The starting design is a nanobody (VHH) of 121 residues that sits against a patch of loops, strands and helix on its target, the ribosomal silencing factor RsfS from Candidatus Aerophobetes. All structures and binding outcomes described here come from a structure prediction model, and none has been measured.

Target sequence: MRISRRKRDLIPKRLIKDAIKIVEDKKAKDIVLLNLKEISTITDYFIICGGESSLHMRSIAQELEENLSKQGVTLLNPKDFMNNRWILLDFGSIVVHIFSQAGRDFYQLERLWADAGKTIVSDQ

Starting nanobody sequence: QVQLQESGGGLVQAGGSLRLSCAASGRISSFNALGWYRQAPGKERELVATIYIKGSTKYADSVRGRFTIARDNAKNTVYLQMNSLNPEDTAVYYCNARFYHIYAPSPTDYWGQGTQVTVSS

Computed backbone of the complex, before any changes:
């Protein structure tokens, strides 16, 4: 379980921009960015998005890991890319959540983190 | 397991002031949010004020400018200073502490038993 191991003084806007572009290019659904800087000491942003199938969710996750790894950004949590409902990718200053529609409706992560600043990136 | 105990409630005349205290059995510095909620008879529990781990605050519109939330990490206590009270502030006031877990789907909430505040005309 990770705790306060990384510096949070500066979050490269490029990392967020690159991660969002990756999920957009993979046709992720309903992309939302949550700003957690005021309410968390362990990460700064959530990117929440949807996949249309477990295969689609896996494809998004693999592309994120491969591309961010080339930039020196490593996954901090164990891989669980075969999950049919919720794939969580902890890249430190950002955490990417990939849900099936059923998982997104059930967990309602955006509602639970309602105090975070919310930006709708894509609503399709 | 964290236990929260409210104190400082009571009867006060309109225009008066009260300070509520919430003592915690654990370290309050680790909670993502500490807050006060209230529930009047026949109404749903509503947020009054929250203080977040980084120090920012949020208030219900009905109390903004009159109430102030603060915390004292050394005493493991969160406070609600209530000024310019009016009868519509009459309610049971509850302390809440919340953890968010980035690897789990739901936060953990702890609640106190509540303290009655009654504001008479």
């Amino acid at each position: 379980m990770r705790i306060s191991r990384r510096k949070r003084d500066l979050i490269p806007k490029r990392l967020i921009k690159d991660a969002i572009k990756i999920v957009e290019d993979k046709k992720a659904k309903d992309i939302v960015l949550l700003n957690l800087k005021e309410i968390s000491t362990i990460t700064d942003y959530f990117i929440i998005c949807g996949g249309e199938s477990s295969l689609h969710m896996r494809s998004i996750a693999q592309e994120l890991e491969e591309n961010l790894s080339k930039q020196g950004v490593t996954l901090l949590n164990p891989k669980d890319f075969m999950n049919n409902r919720w794939i969580l990718l902890d890249f430190g200053s950002i955490v990417v959540h990939i849900f099936s529609q059923a998982g997104r409706d059930f967990y309602q992560l955006e509602r639970l983190w309602a105090d975070a600043g919310k930006t709708i990136v894509s609503d399709q | 397991q964290v236990q929260l105990q409210e104190s400082g409630g009571g009867l006060v005349q309109a225009g008066g002031s009260l300070r509520l205290s919430c003592a915690a059995s654990g370290r309050i510095s680790s909670f993502n949010a500490l807050g006060w909620y209230r529930q009047a008879p026949g109404k749903e529990r509503e947020l009054v004020a929250t203080i977040y781990i980084k120090g920012s605050t949020k208030y219900a519109d009905s109390v903004r400018g009159r109430f102030t939330i603060a915390r004292d990490n050394a005493k493991n206590t969160v406070y609600l200073q209530m000024n310019s009270l009016n009868p519509e502030d009459t309610a049971v006031y509850y302390c809440n502490a919340r953890f968010y877990h980035i690897y789990a789907p739901s936060p953990t909430d702890y609640w106190g038993q509540g303290t009655q505040v009654t504001v008479s005309s």

The nanobody's first two binding loops, CDR1 and CDR2, meet the target loop running from Lys37 to Thr41. In CDR1, Asn32 hydrogen-bonds to the backbone of target Ile39. In CDR2, Tyr52 spans target Ile39 and Asp115, Ile53 lies against Ile39 and Thr41, Lys54 bonds to the loop's backbone, and Ser56 bonds to Glu38.

CDR3 covers a more hydrophobic surface. Its Tyr100 rests on target Trp113, Ile102 on Ile42 and Phe46, Pro105 on Trp86 and Tyr107, and Pro107 on Leu112, while Tyr103 reaches Asn77, Leu88 and Asp90. Each round mutates the current lead, the best design so far, beginning with this one.

Round 1 mutates binder Ser56 to His and Tyr103 to Gln, and the variant ranks far lower than the start. Ser56 had hydrogen-bonded to target Glu38, and Tyr103 had combined packing against Asn77, Leu88 and Asp90 with a hydrogen bond to Asp90. Glutamine can donate such a bond but has no ring, and histidine needs more room than serine. The variant cannot be placed reliably on the target, and either mutation could be responsible.

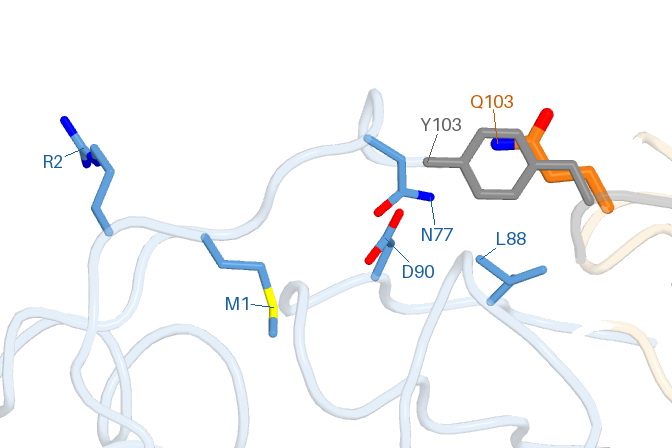
Binder Tyr103 (gray) to Gln (orange), with target Met1, Arg2, Asn77, Leu88 and Asp90 in blue. These views use one predicted model apiece and draw its polar contacts as dashes; some don't hold up in repeat predictions, and the text doesn't count them.

Round 2 changes Ile53 to Tyr and Tyr103 to Trp, giving a design predicted to bind far more weakly. No dependable pose emerges, so only the old contacts can guide an explanation. A tyrosine may be too large where Ile53 fits against target Ile39 and Thr41. Tryptophan keeps position 103 aromatic, but it is wider and lacks the hydroxyl suited to target Asp90. Neither mutation is kept.

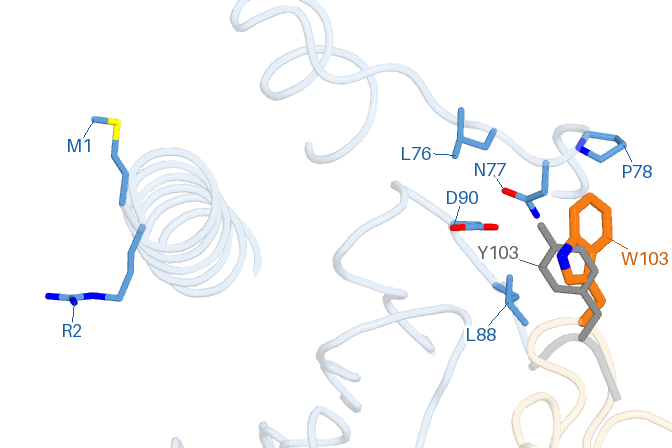
Binder Tyr103 to Trp, shown among target residues including Leu76, Asn77, Pro78, Leu88 and Asp90.

In round 3, Tyr52 to Ser alone is inferior by the score. The CDR2 tyrosine had lain against target Ile39 and Asp115 and hydrogen-bonded to the latter, whereas the short serine contacts Glu38 and bonds to its backbone. Nearby, binder Ile53 and Lys54 lose their packing against Thr41, and Ser56 loses its bond to Glu38. The new backbone bond apparently does not repay the loss of the ring, and the start remains the current lead.

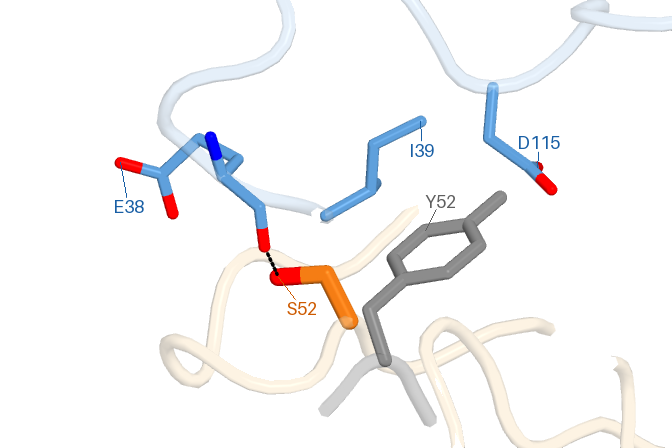
Binder Tyr52 to Ser, with target Glu38, Ile39 and Asp115.

Round 4 tests Tyr103 to Val, which ranks far lower and is discarded. Valine is hydrophobic, but it is probably too short to cover target Asn77 and Leu88, and its side chain cannot hydrogen-bond to Asp90. This single mutation leaves the model without a credible binding arrangement, which suggests that Tyr103 anchors CDR3.

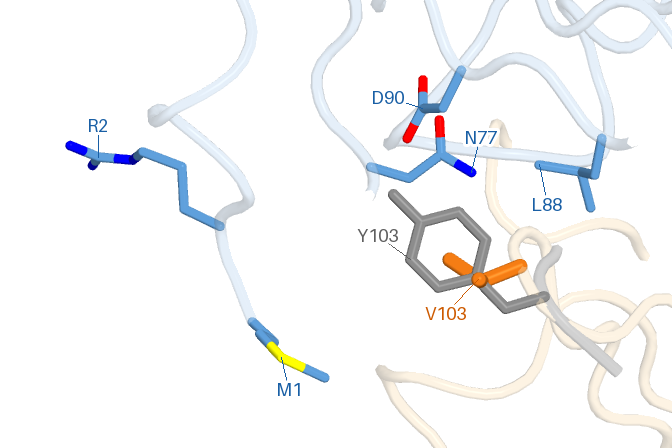
Binder Tyr103 to Val, with target Met1, Arg2, Asn77, Leu88 and Asp90.

Round 5 pairs Asn32 to Leu with Tyr103 to Trp, and the result is far inferior by the score. Leucine resembles asparagine in size but cannot reproduce its side-chain bond to the backbone of target Ile39, while tryptophan again removes the hydroxyl near Asp90. The variant's placement is uncertain, the two effects cannot be separated, and the lead is unchanged.

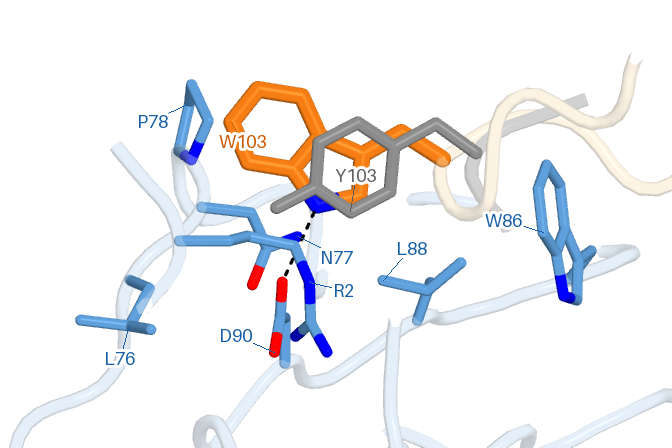
Binder Tyr103 to Trp, beside target residues including Asn77, Trp86, Leu88 and Asp90.

With Asn32 to Gly and Pro105 to Asp, the round 6 design is predicted to bind far more weakly and is dropped. Glycine removes the CDR1 side chain that reached target Ile39. Aspartate puts a charge where the proline ring had rested against target Trp86 and Tyr107, an aromatic surface that offers little compensation for stripping water from a carboxylate. Both mutations could also loosen their loops, although there is no trustworthy pose in which to check this.

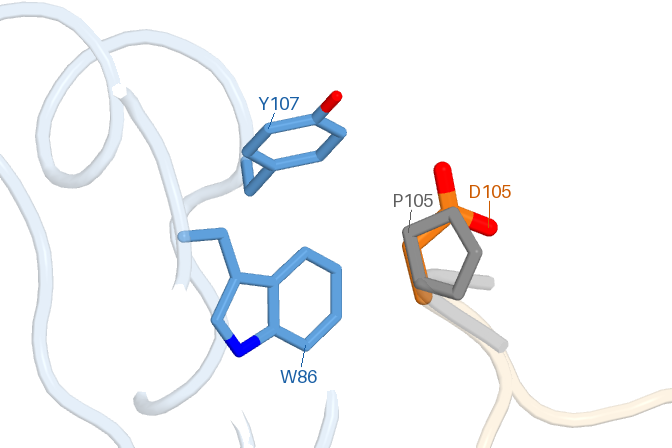
Binder Pro105 to Asp, with target Trp86 and Tyr107.

Round 7 combines Tyr52 to Asn, Ala104 to Met and Pro105 to Val, and it ranks far lower than the current lead. It removes the ring spanning target Ile39 and Asp115, enlarges a residue that only grazed Trp86, and replaces the rigid proline against Trp86 and Tyr107. Any of these might explain why the model finds no convincing complex. None is carried forward.

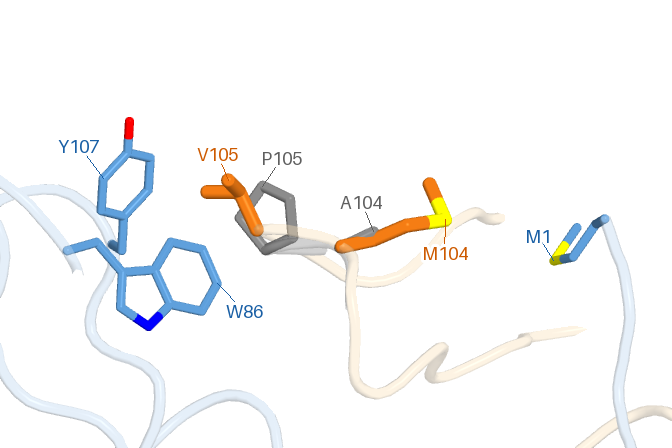
Binder Pro105 to Val and Ala104 to Met, with target Met1, Trp86 and Tyr107.

Round 8 mutates Phe99 to Arg, and the design is superior by the score. Neither side chain makes a persistent contact with the target from this CDR3 position, so the contacts do not explain the gain. An effect on the loop's shape or solvation is possible but unproven. The Arg99 design becomes the current lead.

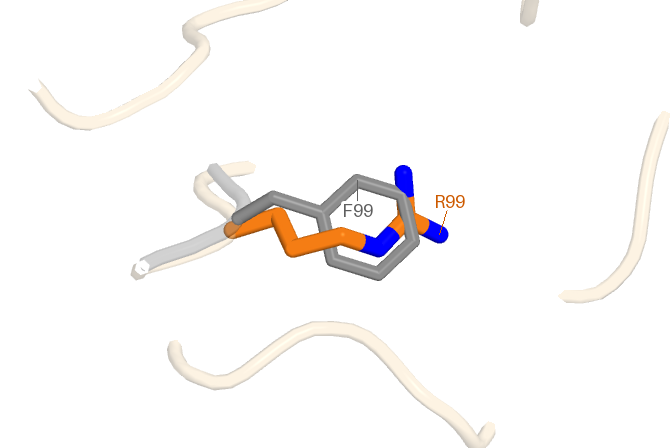
Binder Phe99 to Arg, with no target residue near enough to be drawn.

In round 9, Ser106 to Arg ranks about level with the current lead. Serine and arginine alike only brush target Leu112, so the added length and charge find no new partner. This CDR3 position seems tolerant, but the mutation is not adopted in this round.

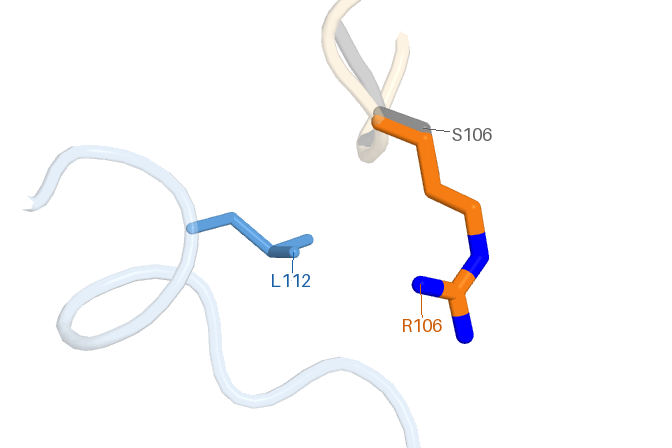
Binder Ser106 to Arg, with target Leu112.

Round 10 applies Tyr52 to Ser to the Arg99 design, and the variant is predicted to bind far more weakly. As in round 3, serine trades the tyrosine's contacts with target Ile39 and Asp115 for packing and a backbone bond at Glu38. Binder Ile53 again leaves Thr41, and Ser56 again loses its bond to Glu38. Arg99 evidently does not make the ring dispensable, and the lead stands.

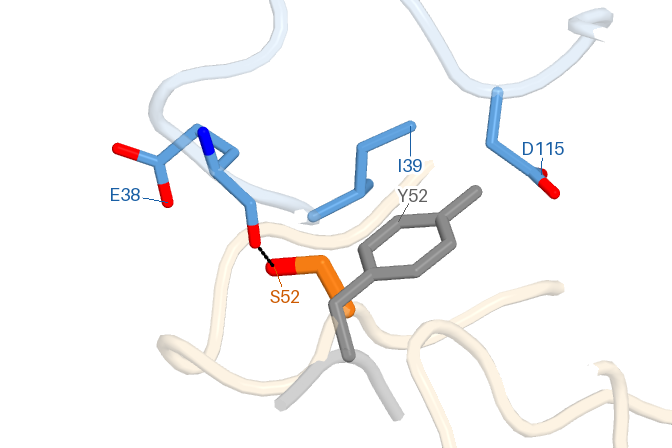
Binder Tyr52 to Ser, shown beside target Glu38, Ile39 and Asp115.

Round 11 makes Ala33 to Val together with Tyr52 to Ser, and the design ranks higher. In CDR1, Ala33 had scarcely reached target Asp115, whereas Val33 packs against both Ile39 and Asp115, the residues the tyrosine used to cover. Ser52 bonds to the backbone of Glu38 and now also lies against Ile39, although the bond from binder Ser56 to Glu38 is still lost.

The only difference from round 10 is Val33, so the valine accounts for the reversal. It plausibly fills space vacated by the ring, letting serine add its backbone bond without leaving a gap. Whether valine would help beside Tyr52 is untested. Both mutations join Arg99 in the current lead.

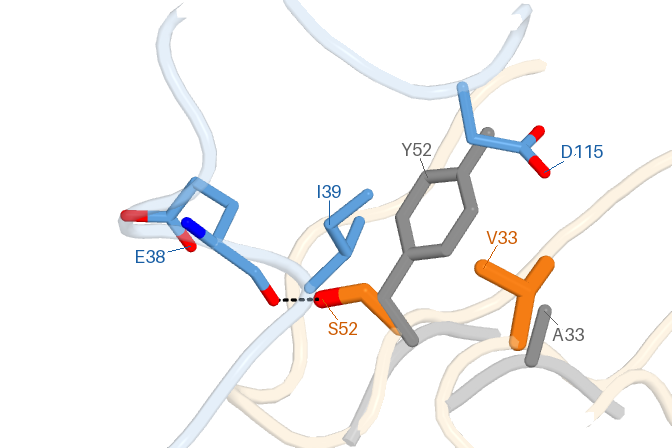
Binder Tyr52 to Ser and Ala33 to Val, with target Glu38, Ile39 and Asp115.

Round 12 introduces Ile53 to Asp and Tyr103 to Trp, a combination far inferior by the score. Aspartate replaces nonpolar packing against target Ile39 and Thr41 with a charge. Tyr103, which in this lead touches target Arg2 as well as its earlier partners, again gives way to a larger ring. The pose is unresolved and the variant is set aside. Every design with Trp103 has fared poorly, but each carries a second mutation, so tryptophan's own cost is unknown.

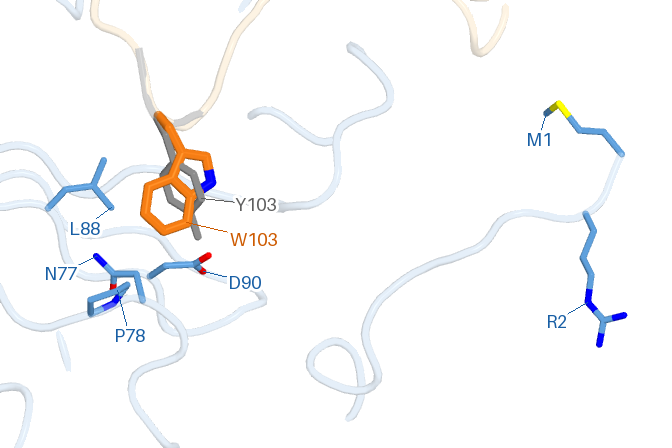
Binder Tyr103 to Trp, with target residues including Arg2, Asn77, Pro78, Leu88 and Asp90.

Round 13 changes Ala104 to Val, Ser106 to Arg and Pro107 to Val, and the design is predicted to bind more tightly. The mutated CDR3 residues keep much the same contacts: Val104 grazes target Trp86, Arg106 grazes Leu112, and Val107 rests on Leu112 as the proline did. The visible change is at binder Ile102, which leaves target Thr43 for Phe46, a partner it had in the starting design, and Trp113. The loop may have shifted to seat this isoleucine on a more hydrophobic surface. No single mutation can be credited, and all three pass into the current lead.

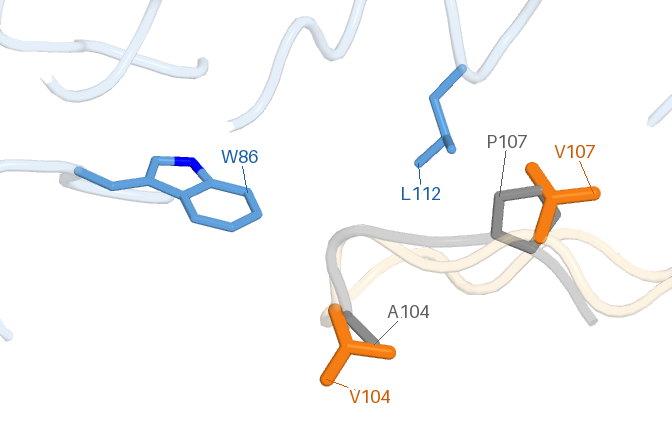
Binder Pro107 to Val and Ala104 to Val, with target Trp86 and Leu112.

In round 14, Lys54 to Asn with Tyr100 to Lys ranks far lower. In the current lead, Tyr100 lies against target Ile39, Trp113 and Asp115 and hydrogen-bonds to both the side chain and the backbone of Asp115. A lysine could in principle pair with that aspartate, but it lacks the flat ring. Meanwhile, asparagine may be too short to reproduce the bond from Lys54 to the backbone of target Lys37 or its packing along Glu38. With no reliable pose, either explanation remains open, and neither mutation is kept.

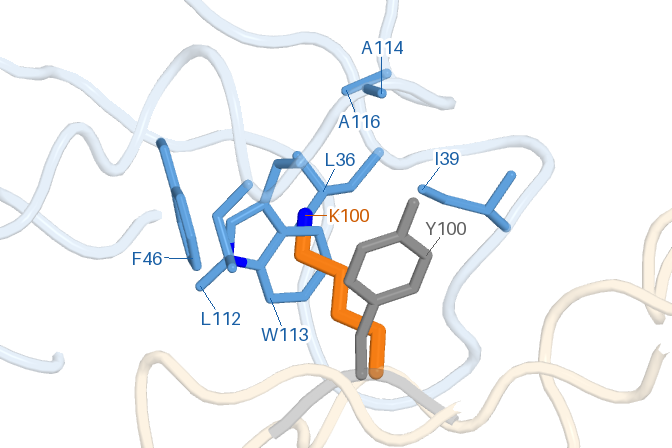
Binder Tyr100 to Lys, with the variant laid onto the earlier design's pose, among target residues including Ile39, Phe46, Leu112 and Trp113.

Round 15 mutates Asn32 to Asp and Ser52 to Asn, and predicted binding is far weaker. Asp32 still touches target Ile39 but no longer bonds to its backbone, as expected if the asparagine amide was the hydrogen donor. Asn52 keeps the bond to the Glu38 backbone but packs against Glu38 instead of Ile39. Elsewhere on the binder, Lys54 loses its main-chain bond with Glu38, Ser56 its packing there, and Tyr100 its bond to the backbone of Asp115. Two modest substitutions thus seem to disturb a wider network, and the lead is retained.

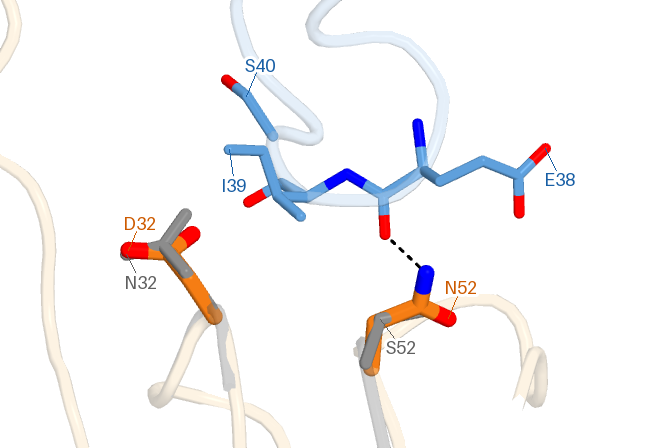
Binder Ser52 to Asn and Asn32 to Asp, with target Glu38, Ile39 and Ser40.

Round 16 tests Asn32 to Glu alone, which is inferior by the score and is not kept. Like aspartate, glutamate lies against target Ile39 without bonding to its backbone, and binder Tyr103 also loses contact with Asn77. This isolated mutation supports the inference that position 32 benefits from a hydrogen donor, which a carboxylate cannot supply.

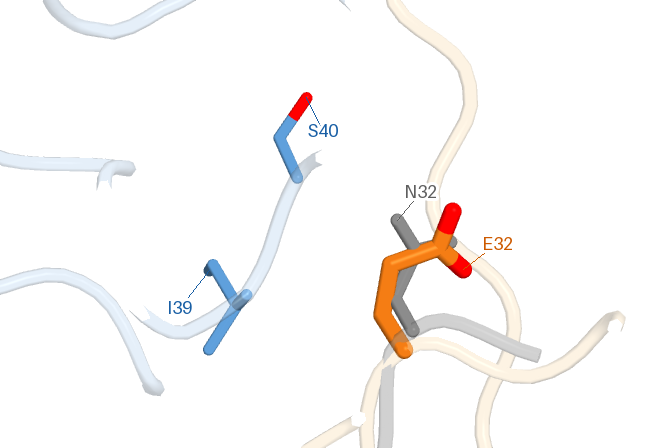
Binder Asn32 to Glu, with target Ile39 and Ser40.

The best design overall is that of round 13, carrying Ala33 to Val, Tyr52 to Ser, Phe99 to Arg, Ala104 to Val, Ser106 to Arg and Pro107 to Val. It ranks far higher than the start, and its interface is predicted with confidence.

Final nanobody sequence: QVQLQESGGGLVQAGGSLRLSCAASGRISSFNVLGWYRQAPGKERELVATISIKGSTKYADSVRGRFTIARDNAKNTVYLQMNSLNPEDTAVYYCNARRYHIYVPRVTDYWGQGTQVTVSS

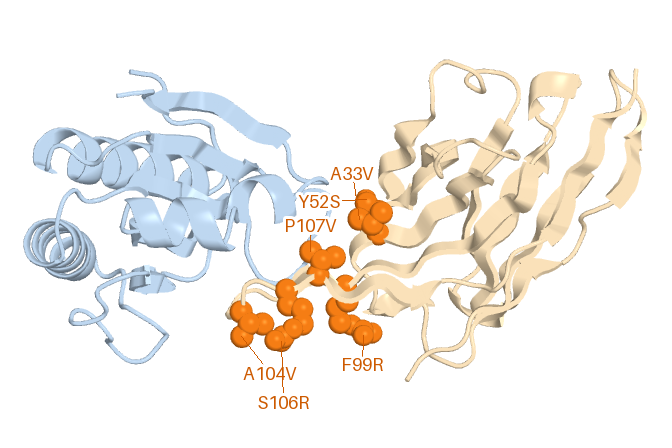
The whole final complex, with the target in pale blue, the binder in pale orange and the side chains that differ from the start as orange spheres.

Against RsfS, the predictions favor a binder that hydrogen-bonds to the backbone of target Lys37, Glu38 and Ile39, here through Lys54, Ser52 and Asn32. They also favor keeping target Ile39 and Asp115 covered. Binder Tyr52 does this, and Val33 with Ser52 ranks higher, but the small serine is favored only with the valine beside it. Nonpolar Ile53 adds packing along the same target loop, and in the final model binder Arg98 forms a salt bridge with Asp115, although that arginine is never varied.

In CDR3, the clearest predicted preference is for tyrosine at position 103, with a ring to lie on target Leu88 and a hydroxyl for Asp90. The favored design also keeps Tyr100 against target Trp113 and Asp115, and sets the nonpolar Ile102, Pro105 and Val107 against the hydrophobic surface that includes Phe46, Trp86 and Leu112. Support for these comes from contacts and combined mutations only. Binder positions 99, 104 and 106 make little or no contact and leave room for variation. The predictions argue against shrinking Tyr103 to valine, placing an acid at position 32, or removing the ring at position 52 without replacing its packing, and, less certainly, against introducing charges at positions 53, 100 and 105.